# Side-chain chemistry at the interface of a minibinder and a bacterial 4,5-dioxygenase

This site on a bacterial 4,5-dioxygenase posed a problem of mixed chemistry. Histidine-rich strands lay among basic loops, acidic side chains and a nonpolar patch, so a binder had to cover hydrophobic surface while compensating polar groups for the water it displaced.

The target sequence was: MNEPSSNNEPRRPVNTHKAYHAHVYFEQETLEFARQLCTEAGERFNLRVGRFHEKPVGPHPKWSCQISFGTADFDQLVPWLDEHRQGLSILIHGLTGNDLEDHTRYAYFLGDPVELDVSMFAAQ

The starting design, a helical minibinder of 93 residues, was: GLEGMTFDQTQDLFNYADRSKESAKKRAAKTTDPEVLAIANDIMERADFMMGVTDKAMEAMAGRIEGFEAYASQVSDDDIAAFKARVEELEAQ

Predicted complex (target, then binder):
Amino acid sequence: MNEPSSNNEPRRPVNTHKAYHAHVYFEQETLEFARQLCTEAGERFNLRVGRFHEKPVGPHPKWSCQISFGTADFDQLVPWLDEHRQGLSILIHGLTGNDLEDHTRYAYFLGDPVELDVSMFAAQ
Amino acid sequence: GLEGMTFDQTQDLFNYADRSKESAKKRAAKTTDPEVLAIANDIMERADFMMGVTDKAMEAMAGRIEGFEAYASQVSDDDIAAFKARVEELEAQ
């Protein structure tokens, strides 16, 4: 029996895409922790970890670091990040080739949501 | 070229160049082989250029600066392929 209710949509990430980015948000006071967290994730799961941006980049209004991963890593990485993030917010989003959809419809947050600036992705 | 890339693809290229630069830098610090050093230095120079252009392209995509087409035209598909081939060449050493 699997009758999904329209009012019971889960807020947590669902593993339905081939590829993902995780963006770990941080501030000056949490930079060292974010560095340890992202570095550990990259080493533990053999994943690509991006630059630790100490400025807004693209739609991200806070400082952030990107972790790139795929379908095969999702079920291990996402719960691990949620368990170890210690109050940091983390965006998880799919990579479908559509920036707007990827940062809205296919975007999920671990911890407190961050308001993304998606206006840059509006239709031409 | 960058003109046909999404923001996420452009950011991924930036991060790839950054990682490749760091790997080449570590290799250059450890080697005494002049051929390996030459390849590593070439990678670092190409990565610096590509990172600079992709960073500006991303800022332009976000509307923080103008001139997206001028930045995007500076890195062609051939430039990207040549960079990747050079990184693979270093890895084969």

All structures and binding outcomes described here were computed, with no affinity measurements behind them. Each candidate was made from the baseline, the best design up to that point, and compared with it.

## Helix 1 against the target's strands

The first candidate combined D8T and Q11L. Binder D8 had rested against target H21 and L95, near the like charges of D99 and D102, while binder Q11 had met target Q66. With both substitutions in place, predicted binding fell sharply. No reliable bound arrangement emerged, and the two effects could not be separated.

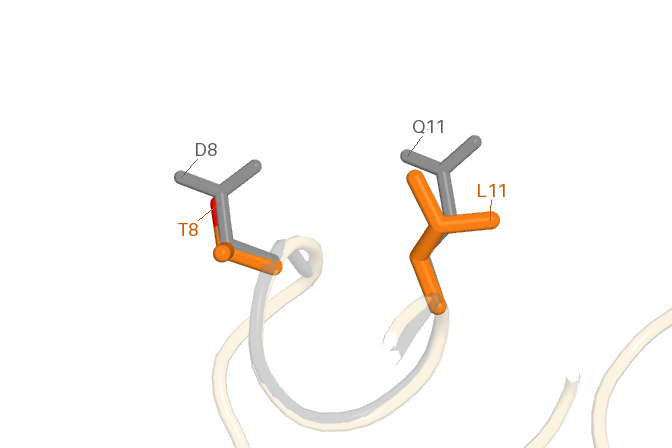
D8T and Q11L, with the old binder laid onto the new pose, old side chains in gray and new in orange; target residues, blue in other close-ups, are too distant to appear. In every panel, a dashed line is a polar contact in that particular model; the text goes by what most predictions agree on, which may be fewer bonds.

D8H changed only the aspartate beside target H21 and L95. The computed result was a probable severe impairment. The complex could not be modelled with confidence; perhaps the ring was too bulky, whatever was gained by removing a negative charge.

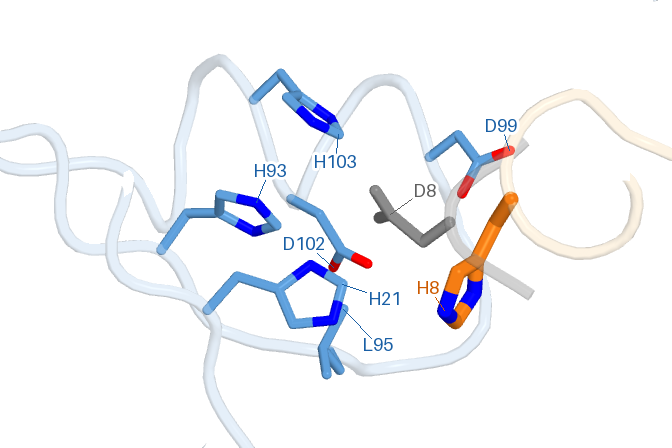
D8H among target H21, H93, L95, D99, D102 and H103.

## The basic loop and the nonpolar patch

R19K replaced a binder arginine that lay against the similarly charged target R48. Against the baseline, predicted binding was about a tie. The lysine formed a hydrogen bond to the backbone of target V49, but its positive charge presumably preserved any repulsion. It was not retained.

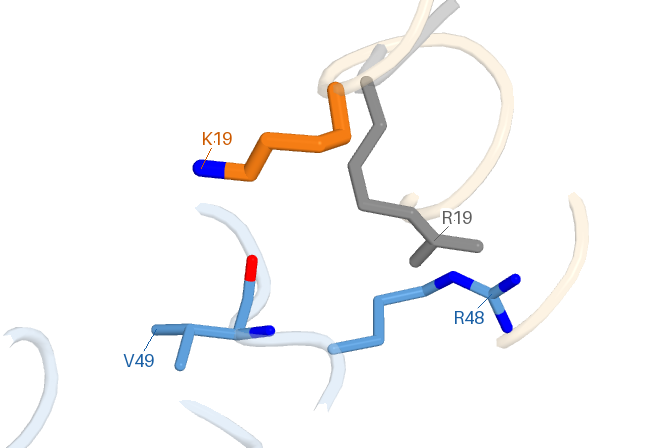
R19K beside target R48 and V49.

M61L altered a helix 2 methionine that only grazed target M120. With leucine in place, predicted binding fell. The binder's position became uncertain, which so marginal a contact did little to explain.

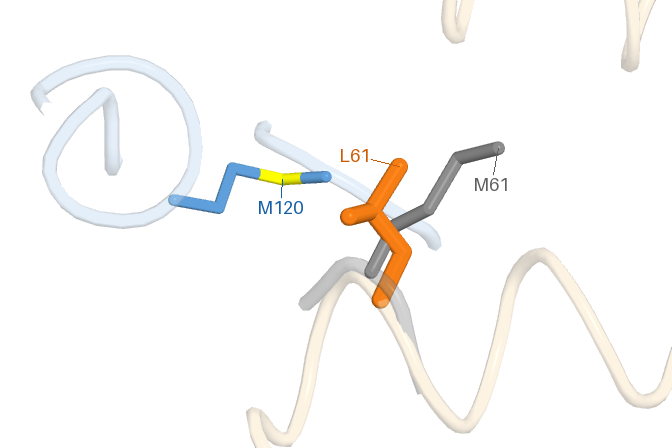
M61L beside target M120.

The next candidate paired M61E, at that same position, with D55N, which replaced the helix 2 partner in a salt bridge to target K55. The pair was computed to be a probable impairment. No dependable complex resulted; either weakening the ion pair or putting charge near target M120 could have been responsible.

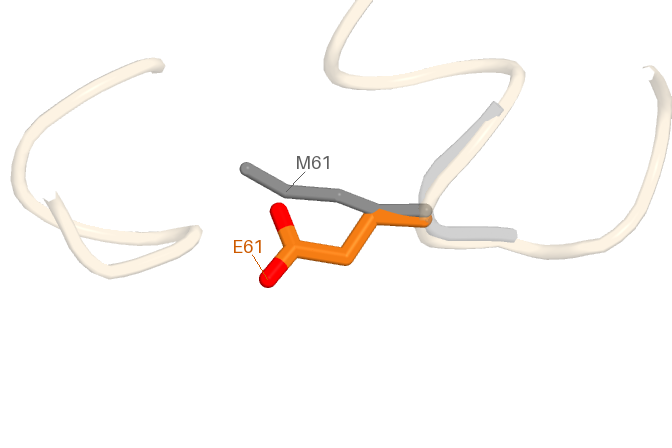
M61E, with the old binder laid onto the new pose and no target residue near enough to draw.

F7R and D18W both fell in helix 1. Binder F7 had nestled among target V57, G58, P59, M120 and F121, its backbone hydrogen-bonded to target D99, while binder D18 had formed a salt bridge with target R51. In predicted binding, the baseline held a large advantage. The candidate had no well-defined placement, plausibly because arginine suited the nonpolar patch poorly, although losing the aspartate may also have mattered.

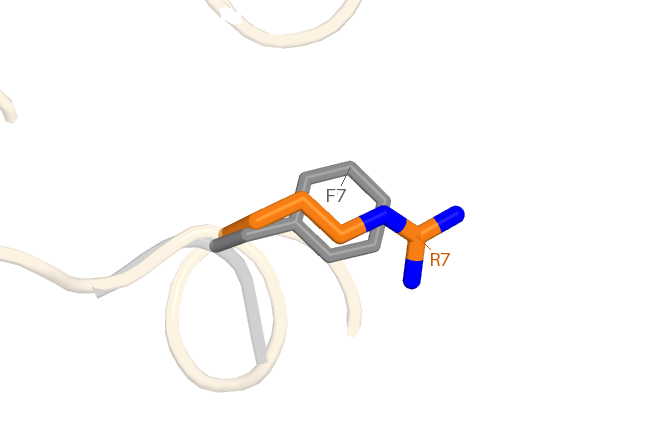
F7R, with the old binder superposed on the new pose and no target residue within drawing range.

D18L and E59N replaced the binder's partners in salt bridges to target R51 and K55, respectively. With both in place, predicted binding dropped steeply. The binding mode was unresolved. Charge complementarity to the basic loop may have suffered, but neither bridge was tested alone.

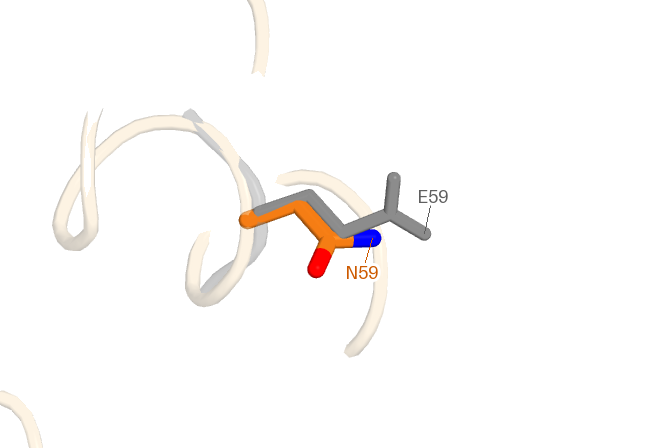
E59N, with the old binder laid onto the new pose and no target residue close enough to show.

## Helix 3, away from the contact surface

A70E replaced a helix 3 alanine that had no persistent contact with the target. The computed result was a probable large improvement, and this candidate became the baseline. The glutamate made no persistent contact either, so the contacts did not explain the gain. An effect on the binder's fold or on long-range electrostatics remained conjecture.

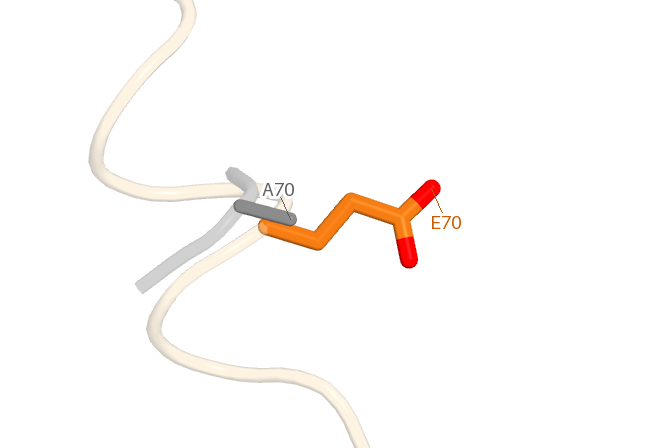
A70E, with no target residue near enough to draw.

## The contact face of helix 1

D8L was combined with M51Y in helix 2, where the methionine had only brushed target R51. In this baseline, binder D8 kept its earlier neighbours and also made a backbone hydrogen bond to target D99. The predicted advantage lay heavily with the baseline. No credible pose was obtained; leucine may have fitted its largely polar surroundings badly, though the tyrosine could have contributed.

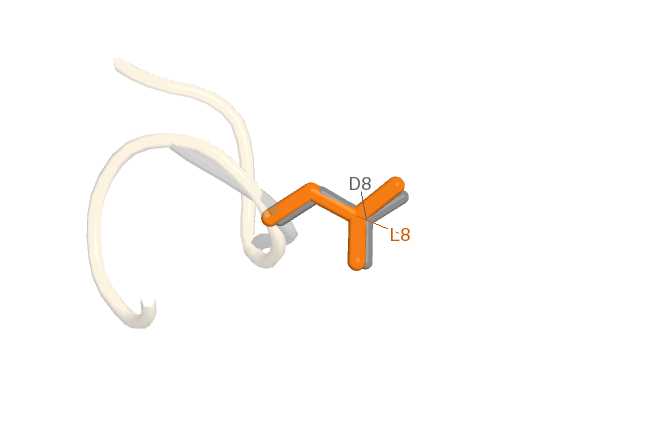
D8L, with the old binder overlaid on the new pose and no target residue in drawing range.

D8F and R19D placed an aromatic ring where the binder had touched target H21 and L95, and reversed its charge beside target R48. With these in place, predicted binding fell greatly. The complex was poorly defined. Since an acid might be expected to suit R48, crowding at binder position 8 seemed the likelier cause, though it was not isolated.

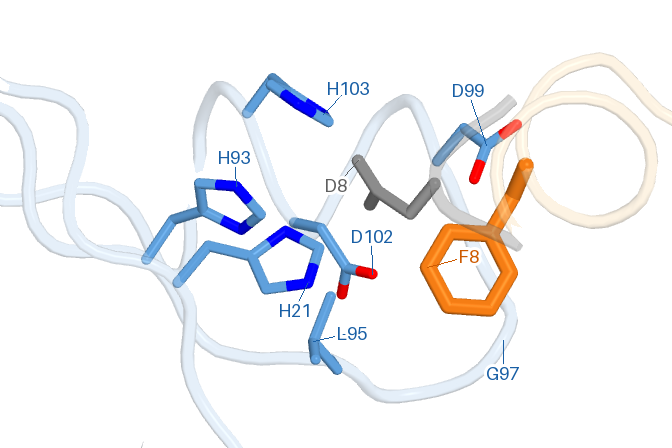
D8F among target H21, H93, L95, G97, D99, D102 and H103.

F14V removed a binder ring that lay against target R51 and H53. In the prediction it was probably a wash, and it was not kept. Valine scarcely reached target R51, which lost its backbone hydrogen bond to binder N15 and its salt bridge to binder D18. Binder D18 and M51 instead leaned against that arginine, and binder D55 switched its bridge to it from target K55. These rearrangements may have offset the losses.

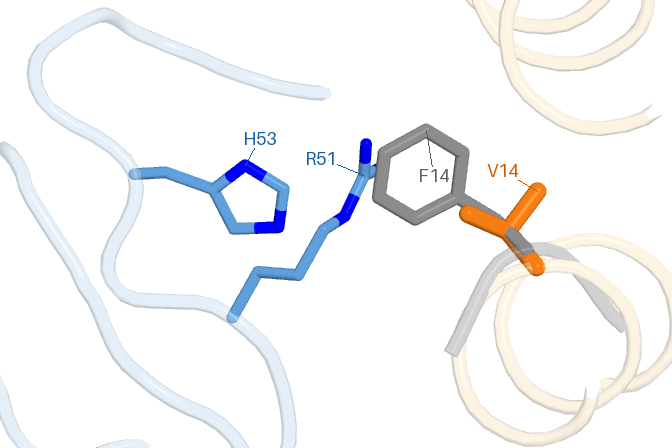
F14V beside target R51 and H53.

N15Q lengthened a binder amide that had sat against target G50 and hydrogen-bonded to the backbone of target R51. The comparison of predicted binding strongly favored the baseline. Glutamine still touched G50 but lacked the hydrogen bond, suggesting that an extra methylene carried the amide out of register with the backbone.

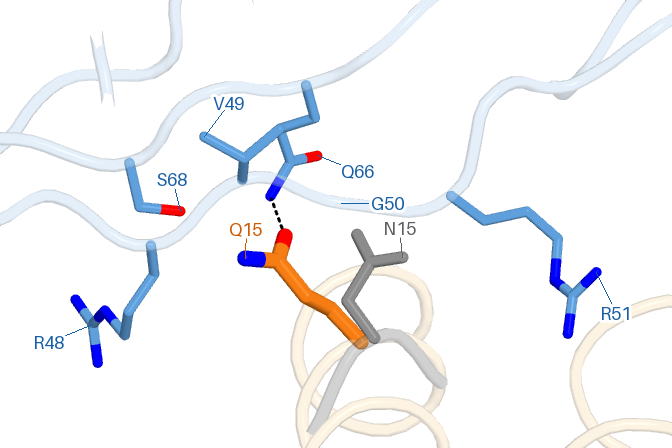
N15Q with target R48, V49, G50, R51, Q66 and S68.

D8T was then made alone, replacing the aspartate next to target H21, L95 and D99. With threonine in place, predicted binding fell sharply. No trustworthy pose remained. Removing the charge was evidently insufficient, and a branch so near the backbone may have fitted poorly.

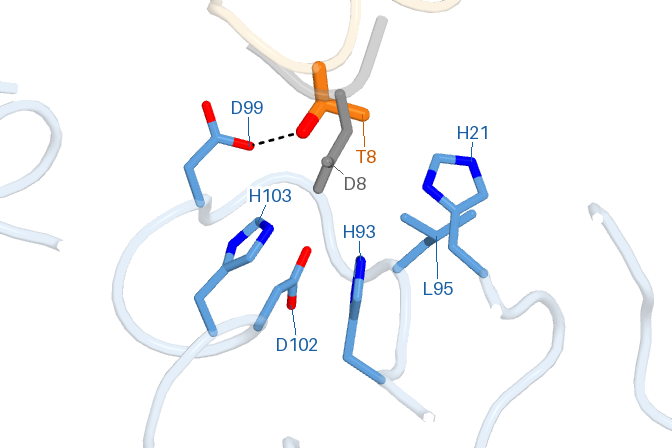
D8T among target H21, H93, L95, D99, D102 and H103.

D8S and Q11L changed that same aspartate and the binder glutamine lying against target Q66. Together they were computed to be a probable improvement, and both joined A70E in the baseline. Binder S8 kept the backbone hydrogen bond to target D99 and added one through its side chain, while binder L11 maintained contact with target Q66. Binder Y16 gained contact with target R48, and binder A62 lost contact with target G58. A small hydroxyl plausibly turned repulsion from D99 into attraction, but neither substitution was tested alone.

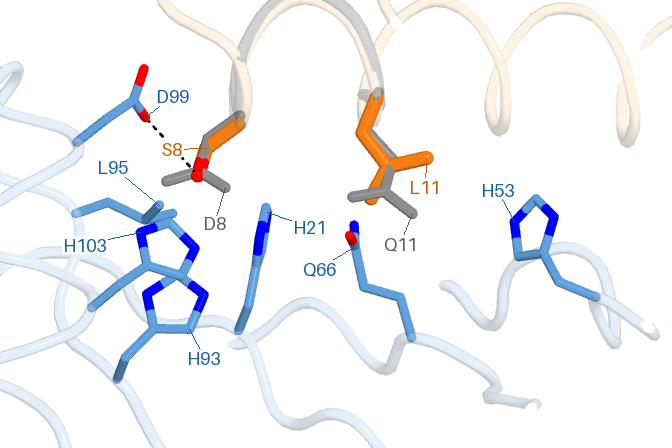
D8S and Q11L with target H21, H53, Q66, H93, L95, D99 and H103.

## Helix 4 and the loop before helix 1

D78A removed a helix 4 charge that had no lasting contact with the target. Candidate and baseline were roughly tied in predicted binding. Alanine likewise found no partner, consistent with a position outside the interface, and the aspartate stayed.

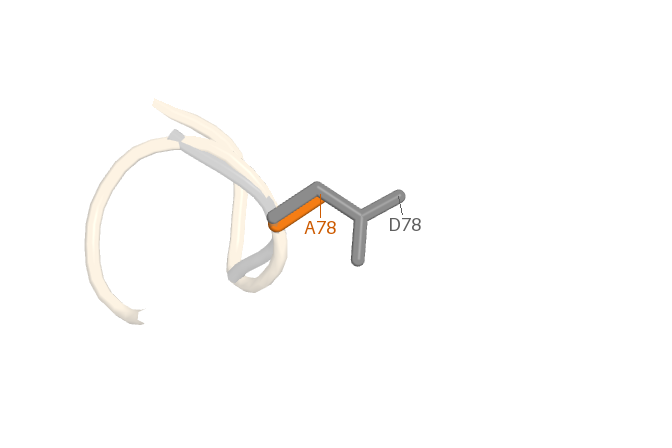
D78A, with no target residue close enough to show.

T6Y enlarged a binder loop residue that had rested on target G97 and D99. With tyrosine in place, predicted binding dropped far below the baseline. The binder could not be placed reliably, possibly because this close approach left no room for a ring.

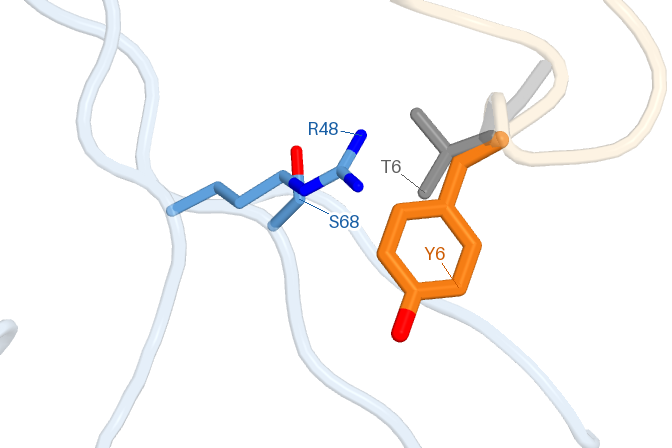
T6Y, with the old binder laid onto the new pose and target R48 and S68 drawn.

## Helix 1 from target D99 to R51

S8T added a methyl group to the binder serine that hydrogen-bonded to target D99. The computed result was a probable major impairment. Threonine kept both hydrogen bonds, but binder T6 lost contact with target G97 and D99, and binder L11 with target Q66. Elsewhere, binder E59 gained a salt bridge to target K55, and binder A62 touched target G58. The branch seemed to shift the binder at the expense of neighbouring packing, in keeping with the earlier threonine candidates.

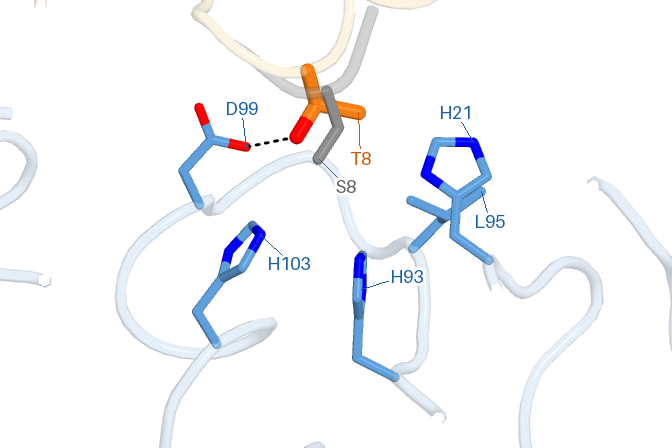
S8T among target H21, H93, L95, D99 and H103.

F14H put a polar ring where the binder's phenylalanine had met target R51 and H53. Predicted binding was essentially tied with the baseline, which was kept. Histidine hydrogen-bonded to target R51, and binder M51 settled against that arginine, while binder D18 lost its bridge to it and binder Y16 left target R48. As with valine, R51 appeared to accept alternative sets of partners.

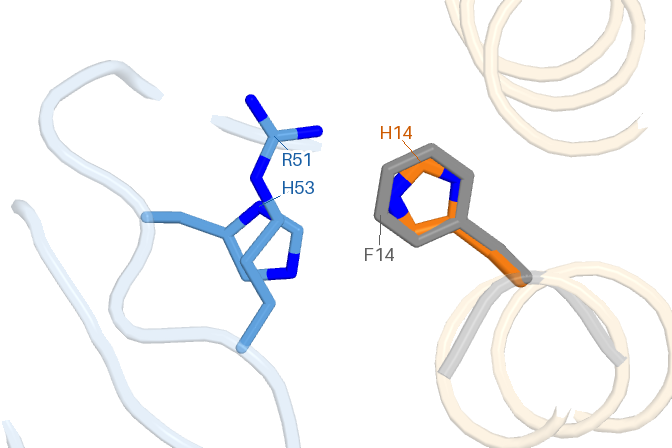
F14H beside target R51 and H53.

L11V shortened the binder side chain lying against target Q66. With valine in place, predicted binding fell steeply. Valine hardly reached Q66, and binder Y16 lost contact with target R48. Since glutamine and leucine had both made the Q66 contact, reach probably mattered, perhaps along with valine's lower helix propensity.

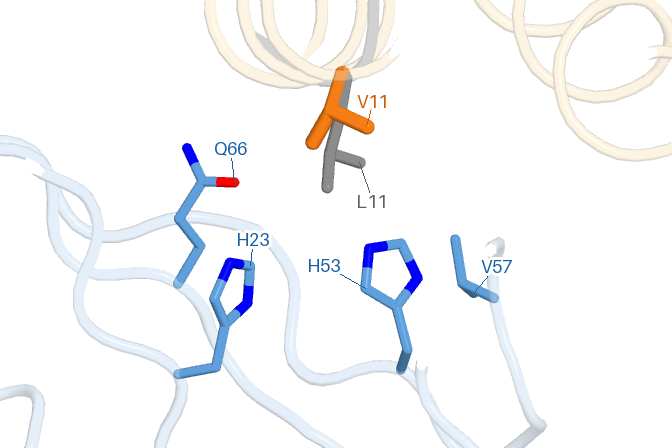
L11V with target H23, H53, V57 and Q66.

## The interface as a whole

The best design carried D8S, Q11L and A70E. Its interface was modelled with confidence, and its predicted binding was far better than that of the start.

Its sequence was: GLEGMTFSQTLDLFNYADRSKESAKKRAAKTTDPEVLAIANDIMERADFMMGVTDKAMEAMAGRIEGFEEYASQVSDDDIAAFKARVEELEAQ

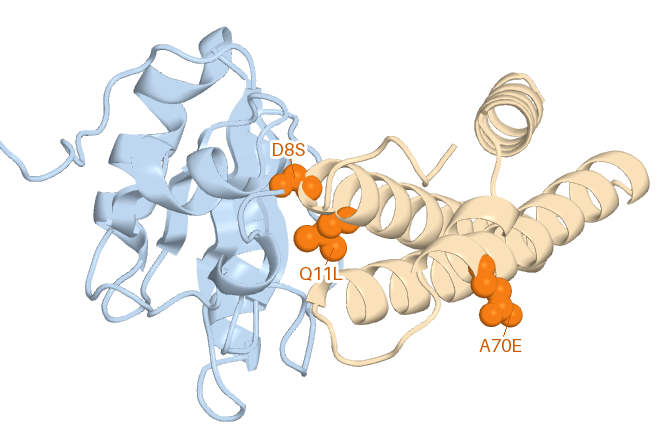
The final complex, with the target in pale blue, the binder in pale orange and side chains differing from the start as orange spheres.

The predictions favored an interface carried by helix 1 and the loop before it. On the binder, this meant a compact T6 against target G97 and D99, an aromatic F7 in the nonpolar patch, a small, unbranched hydrogen-bond donor at position 8 facing target D99, leucine's reach at position 11 toward target Q66, and the short amide of N15 at the backbone of target R51. Binder D12 hydrogen-bonded to target H21 and Q66, and binder R64 to the backbone of target G58, but neither was varied.

The predictions also favored glutamate at binder position 70 and methionine at 61, for unclear reasons, and acids facing target R51 and K55, although those were changed only in paired substitutions. Binder positions 14, 19 and 78 tolerated the single substitutions tried. The changes to avoid, by these predictions, were bulk at binder position 6, bulk or branching at 8, shortening at 11, lengthening at 15 and, less certainly, charge at 7.